A lysine, flanked by a leucine and an isoleucine a little further along its strand, marks this site on bacterial 50S ribosomal protein L19. The binder facing it is a nanobody. All structures and outcomes here are computed rather than measured, with each variant judged by how a prediction model scores its interface.

The target sequence: MNRELNFKVGDIIKVHQRISEGDKTRIQIFEGAVLSIRGRGENKMFTVRKLVGDIAVERIFPLNSPNIEKILIKGQIKQKVTRSKLYFLRHSLQ

The starting nanobody: EVQLVESGGGLVQAGGSLRLSCVASGIDIEGTTMAWYRQPPGNERDWVATIDGDVTYYADSVKGRFTVSRDNAKNTLYLQMNSLEPEDTATYYCWDDDNIIWGQGTLVTVSS

Structure prediction before any mutation:
Amino acid sequence: MNRELNFKVGDIIKVHQRISEGDKTRIQIFEGAVLSIRGRGENKMFTVRKLVGDIAVERIFPLNSPNIEKILIKGQIKQKVTRSKLYFLRHSLQ
Amino acid sequence: EVQLVESGGGLVQAGGSLRLSCVASGIDIEGTTMAWYRQPPGNERDWVATIDGDVTYYADSVKGRFTVSRDNAKNTLYLQMNSLEPEDTATYYCWDDDNIIWGQGTLVTVSS
Repeated sequence: MNRELNFKVGDIIKVHQRISEGDKTRIQIFEGAVLSIRGRGENKMFTVRKLVGDIAVERIFPLNSPNIEKILIKGQIKQKVTRSKLYFLRHSLQ
Repeated sequence: EVQLVESGGGLVQAGGSLRLSCVASGIDIEGTTMAWYRQPPGNERDWVATIDGDVTYYADSVKGRFTVSRDNAKNTLYLQMNSLEPEDTATYYCWDDDNIIWGQGTLVTVSS
């Protein structure tokens, strides 16, 4: 199933991801700002950035990953950005 | 055959109120993650509000004025829009993330 892209660079999203730990599966939520969306069709990838204390943590997800249970938008960064202004998002999230 | 159908749009004076409805058929929306978006004339579609179960989130531009809610018995998502401003003029769309489906939209025009 191809997930339709309903968020954009600058949105603050929650990515609900299934994680296997041995015999167990649990949901891990990665919440942060969308820095980039790249690729085409079923190969589309997106990057989410958050700060843990002073340390930036970025993760790249395939949009159609079977391990993503859901993606929801909970907010947006305060400044408007274009899709091509990745440096601005990293600066603003510092 | 799965559908979301928005209704309740129209012309309203600034300061007025409207309630939009999004009726789902062919799917059950109970407990799903759903959202409202809007597309102002000549502009990109913008996120307005999210509902995930009973938890709601709002864009800053509508916070305090708009309320998203769900009536599971009617399989319907609502957007109550109060204190409308001309900048709220847009076509409003309903989205269900769990079923990956958009509605067709309903036009809201706010005049001064």

Numbering runs sequentially along each chain, without an antibody scheme. The lysine is target K70, which initially forms a hydrogen bond with binder T33 in CDR1 and a salt bridge with D52 in CDR2. The nanobody's Y57, also in CDR2, rests against target L72 and K74, while its framework W47 covers target I73 through Q76.

The first design, D52→N/Y57→P/I100→V, is far inferior to the start by the score. The model cannot place it reliably, so explanations are inferences. Asparagine lacks the charge that pairs with target K70, and proline removes the ring lying on target L72 and K74. Binder I100, in CDR3, has little contact to lose.

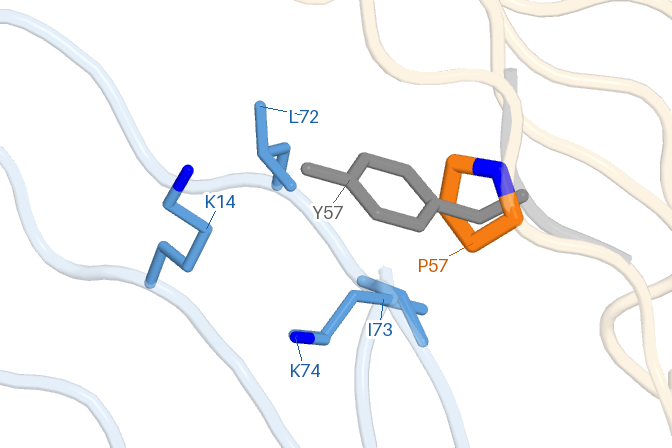
Y57→P, overlaid on the earlier pose, with the old side chain gray, the new one orange and target K14, L72, I73 and K74 blue. Each close-up shows one of several predicted models, with close polar atoms joined by dashes; the description keeps to bonds found in a majority of the models.

T33→Y/T50→V/Y57→I is also far inferior, and yields no dependable pose. Valine resembles threonine in shape but lacks the hydroxyl that lets binder T50 bond to the backbone of target I73, one plausible cost among several.

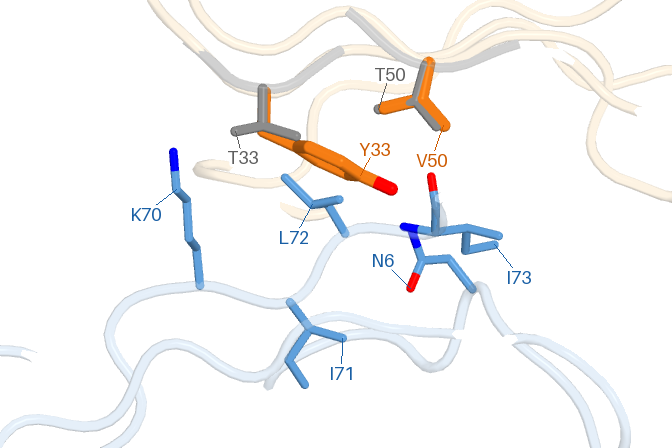
T33→Y and T50→V, overlaid on the earlier pose near target K70, L72 and I73.

I29→L/D52→E/D97→A is far superior by the score and becomes the working design. Binder E52 still lies against target L72, but its salt bridge moves from target K70 to K14, perhaps through its longer reach. In CDR3, A97 gives up a bridge to target R3 and only grazes K70 and I71, while neighboring binder D98 now pairs with K70. Binder L29 makes no lasting contact. The rearranged charge pairs may explain the gain, though no mutation is tested alone.

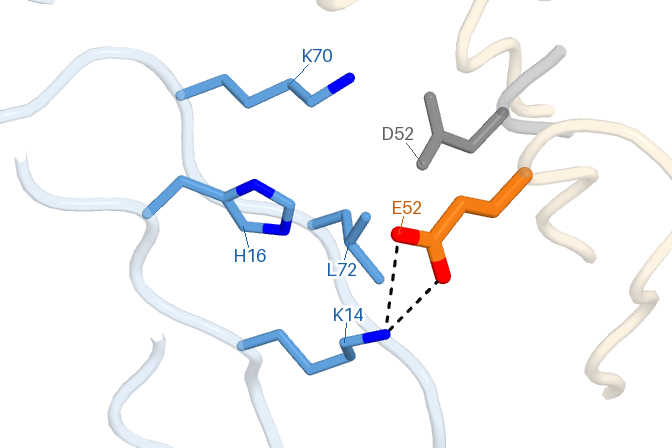
D52→E beside target K14, H16, K70 and L72.

With T33→L/Y57→I/W95→R, the result is far inferior to the new working design, and placement is uncertain. Leucine cannot keep the hydrogen bond to target K70, and arginine in CDR3 brings positive charge toward a lysine-rich surface.

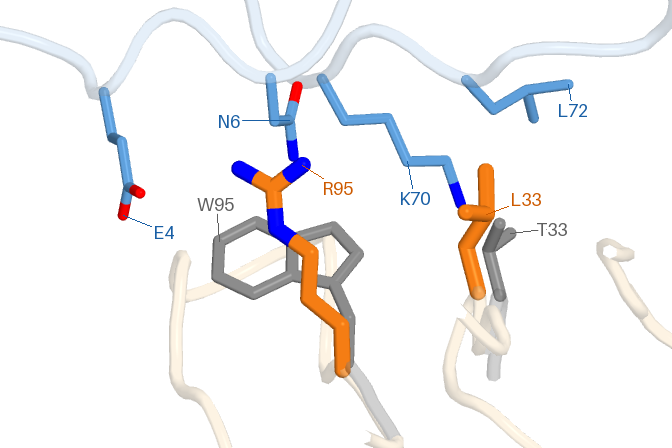
T33→L and W95→R, overlaid on the earlier pose near target E4, N6, K70 and L72.

The score rates T33→Y/W95→Y/D98→G far inferior. Binder Y33 touches target K70 and L72 without threonine's hydrogen bond, and G98 forfeits the salt bridge to K70. Binder Y95 gains a hydrogen bond to target N6, but framework Y37 loses one. Stripping two polar partners from the lysine is a likely cause.

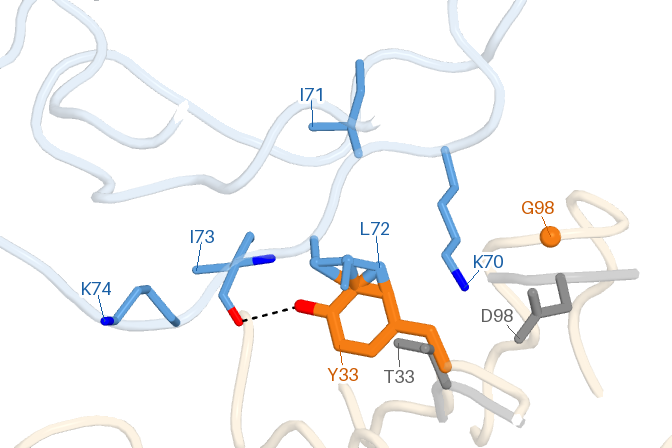
T33→Y and D98→G along target K70 through K74.

T33→S/Y57→R/A97→F proves far inferior, with no reliable arrangement. Arginine may be repelled by target K74, and phenylalanine may crowd the spot where alanine skims the strand.

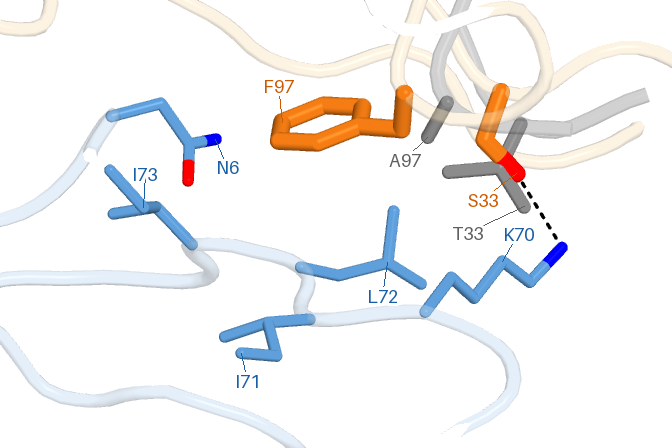
A97→F and T33→S near target N6, K70 and L72.

T32→H/T33→D/D54→S is superior by the score and is carried forward. Binder D33 turns the hydrogen bond to target K70 into a salt bridge while staying against L72. Elsewhere, binder E52 gains packing against target K14, and binder T50 loses it against target L72. Neither H32 nor S54 steadily touches the target, so a second carboxylate at the lysine is the likeliest explanation, though unproven.

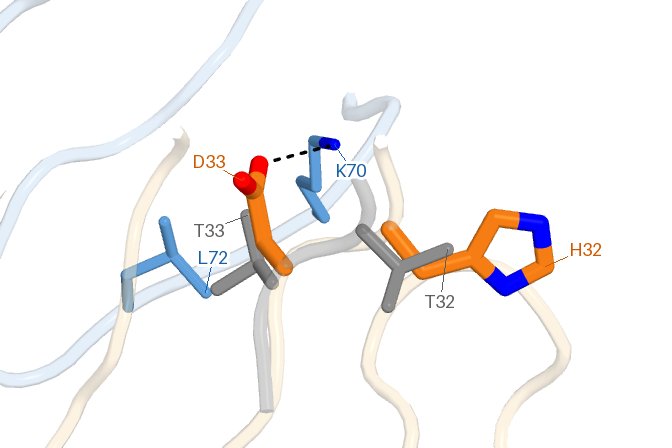
T33→D and T32→H with target K70 and L72.

D33→T/Y57→L/A97→V comes out far inferior and cannot be confidently placed. Threonine gives back the new charge, but earlier designs tolerate it, which suggests that the other mutations contribute, perhaps through loss of the ring against target K74.

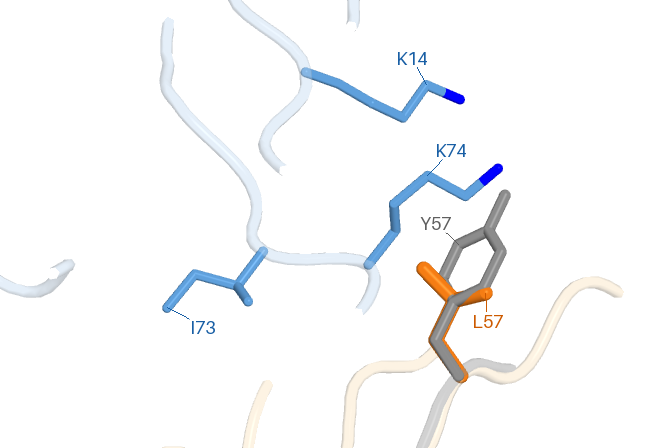
Y57→L, overlaid on the earlier pose near target K14, I73 and K74.

G31→R/N99→K/I100→P is superior and becomes the working design. None of these CDR1 and CDR3 positions holds a steady target contact before or after. Binder D98 gains packing against target K70, while binder E52 loses it against target K14. The contacts do not clearly explain the improvement.

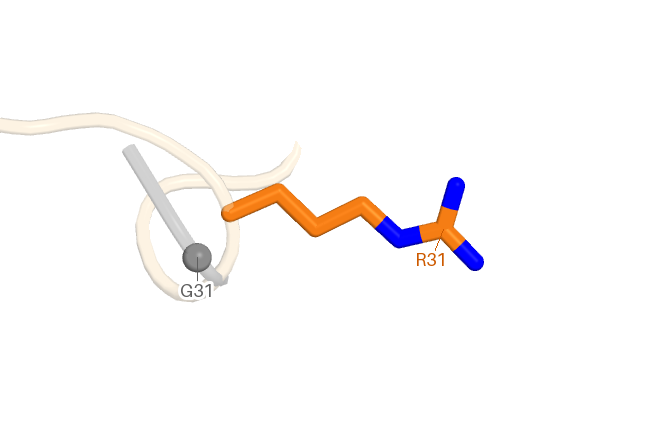
G31→R, with no target residue near enough to draw.

By the score, D33→F/A59→R/D98→E is inferior. Binder F33 spreads over target H16, K70 and L72 but surrenders a salt bridge. Binder E98 keeps its own bridge while lying near the like-charged target E69, and binder R59, like the alanine, merely brushes target Q76. Broader packing apparently does not repay the electrostatic costs.

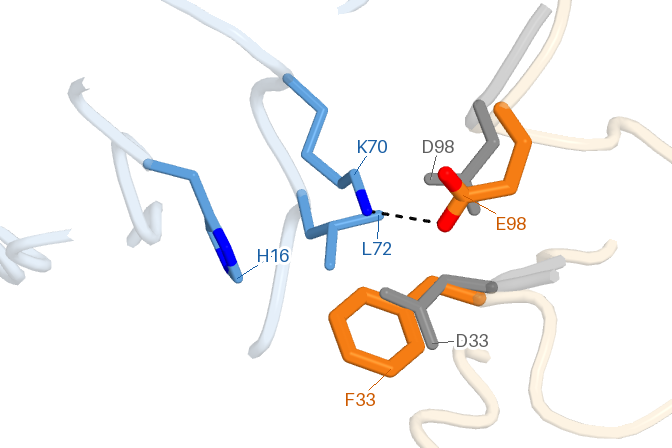
D33→F and D98→E beside target H16, K70 and L72.

D33→S/Y57→N/D98→L is far inferior. Target K70 loses both salt bridges, since binder S33 offers only a hydrogen bond and L98 falls out of contact. Binder N57 still meets target K74. A new bridge from binder R45 to target E4 evidently fails to compensate.

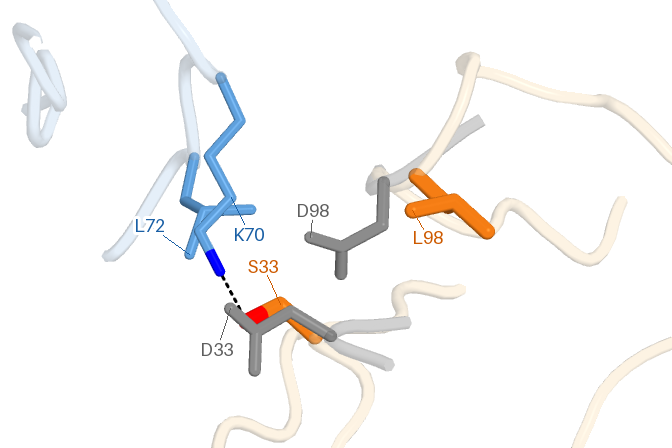
D33→S and D98→L with target K70 and L72.

For D33→L/Y57→P/A97→L, the score is far inferior and the pose unresolved. Leucine cannot pair with the charge of target K70, and proline may distort the CDR2 backbone.

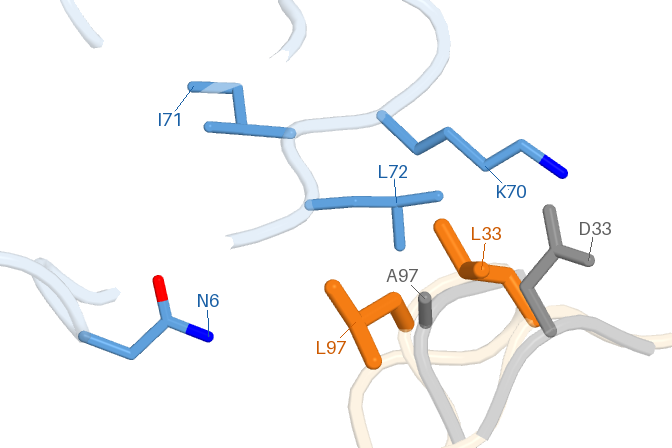
D33→L and A97→L, overlaid on the earlier pose near target N6, K70 and L72.

D33→Y/Y57→W/W95→Y likewise ranks far inferior. Binder Y33 lies across target H16, K70 and L72 without a salt bridge, much as phenylalanine does, and binder E52 slips off L72. Binder W57 stays against target K74, and binder Y95 hydrogen-bonds to target N6. Trading charge for bulk again seems costly.

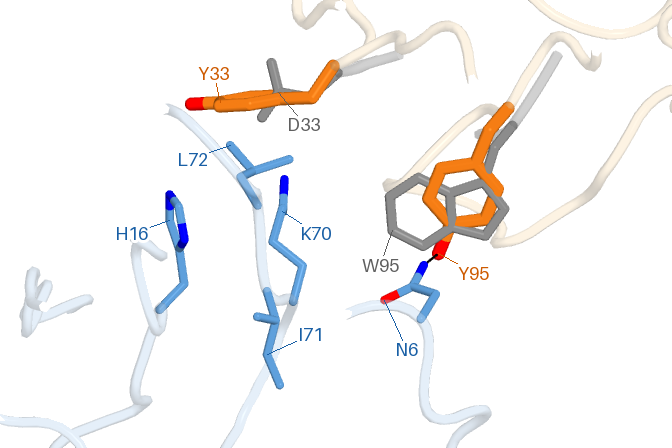
D33→Y and W95→Y near target N6, H16, K70 and L72.

The design D33→Q/T50→Y/Y57→D is far inferior, with no trustworthy pose. Glutamine neutralizes a partner of target K70, and tyrosine is probably too long to reproduce threonine's bond to the target I73 backbone.

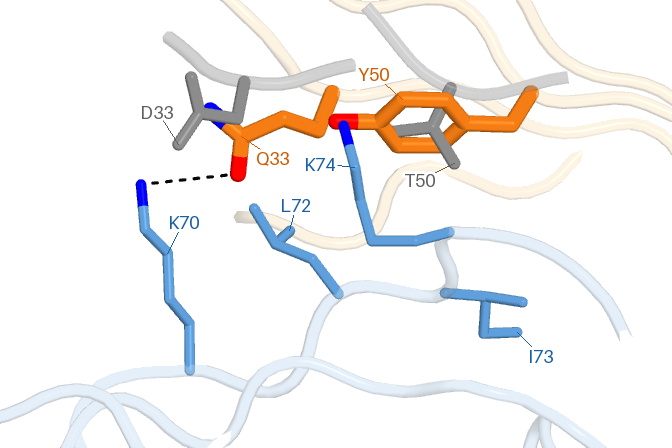
D33→Q and T50→Y beside target K70, L72, I73 and K74.

Y57→R/A97→I/D98→E scores as far inferior, and the model settles on no clear placement. Glutamate at binder position 98 can bridge to target K70 in another design, so suspicion falls more on arginine beside target K74 or on the bulk of isoleucine.

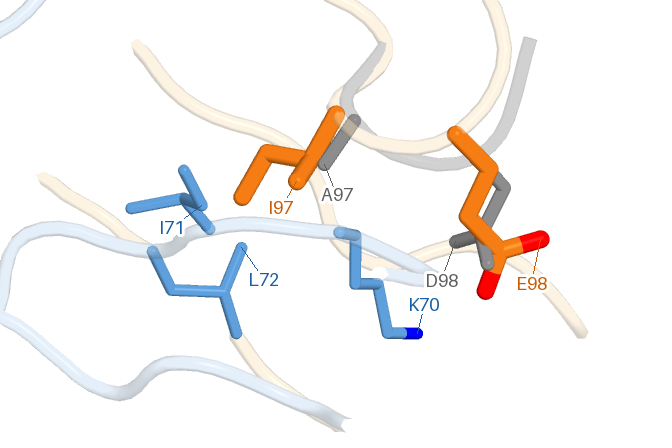
A97→I and D98→E, overlaid on the earlier pose near target K70, I71 and L72.

Y57→W/A97→V/D98→E is inferior by the score. Binder W57 retains contact with target K74, binder E98 retains the bridge to target K70, and valine sits more closely against target K70 and L72 than alanine does. These contacts leave the decline unexplained.

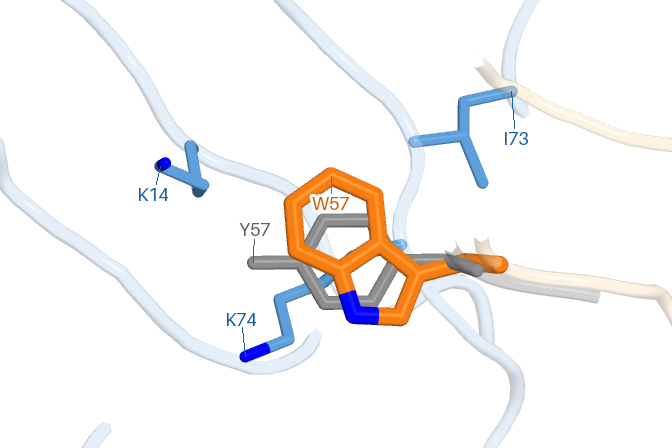
Y57→W beside target K14, I73 and K74.

Y57→E/W95→F/D98→Y gives a far inferior design. Binder E57 and F95 preserve contact with target K74 and N6, respectively, but binder Y98 replaces the salt bridge to target K70 with a hydrogen bond. That exchange may matter, as may the missing ring at position 57.

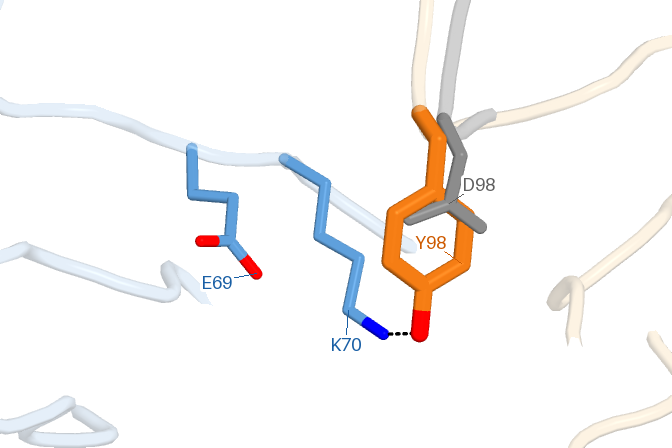
D98→Y with target E69 and K70.

The best design overall combines I29→L/D52→E/D97→A, T32→H/T33→D/D54→S and G31→R/N99→K/I100→P. It is far superior to the start by the score, and its interface is predicted with confidence.

Its sequence: EVQLVESGGGLVQAGGSLRLSCVASGIDLERHDMAWYRQPPGNERDWVATIEGSVTYYADSVKGRFTVSRDNAKNTLYLQMNSLEPEDTATYYCWDADKPIWGQGTLVTVSS

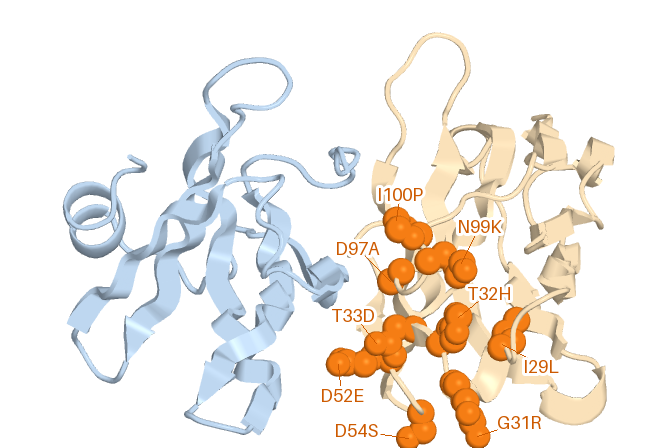
The final complex, with the target pale blue, the binder pale orange and side chains that differ from the start as orange spheres.

The predictions favor a binder that meets this target's lysines with carboxylates: D33 and D98 for target K70, E52 for target K14, and framework D46 for target K8. Binder D33 and E52 also lean on target L72, while the small hydroxyl side chain of binder T50 bonds to the target I73 backbone. Aromatic binder residues supply the rest, with W47 over target I73 through Q76, Y57 against target K74, Y37 and W95 at target N6, and W102 at target E4.

The predictions disfavor removing the acids at binder positions 33 and 98, enlarging A97, or replacing T50, Y57 or W95. Every design lacking Y57 is inferior, even with tryptophan in its place. Because mutations always arrive together, these preferences are inferred from combinations, but they suggest that predicted binding here gains more from well-placed negative charge than from added hydrophobic bulk.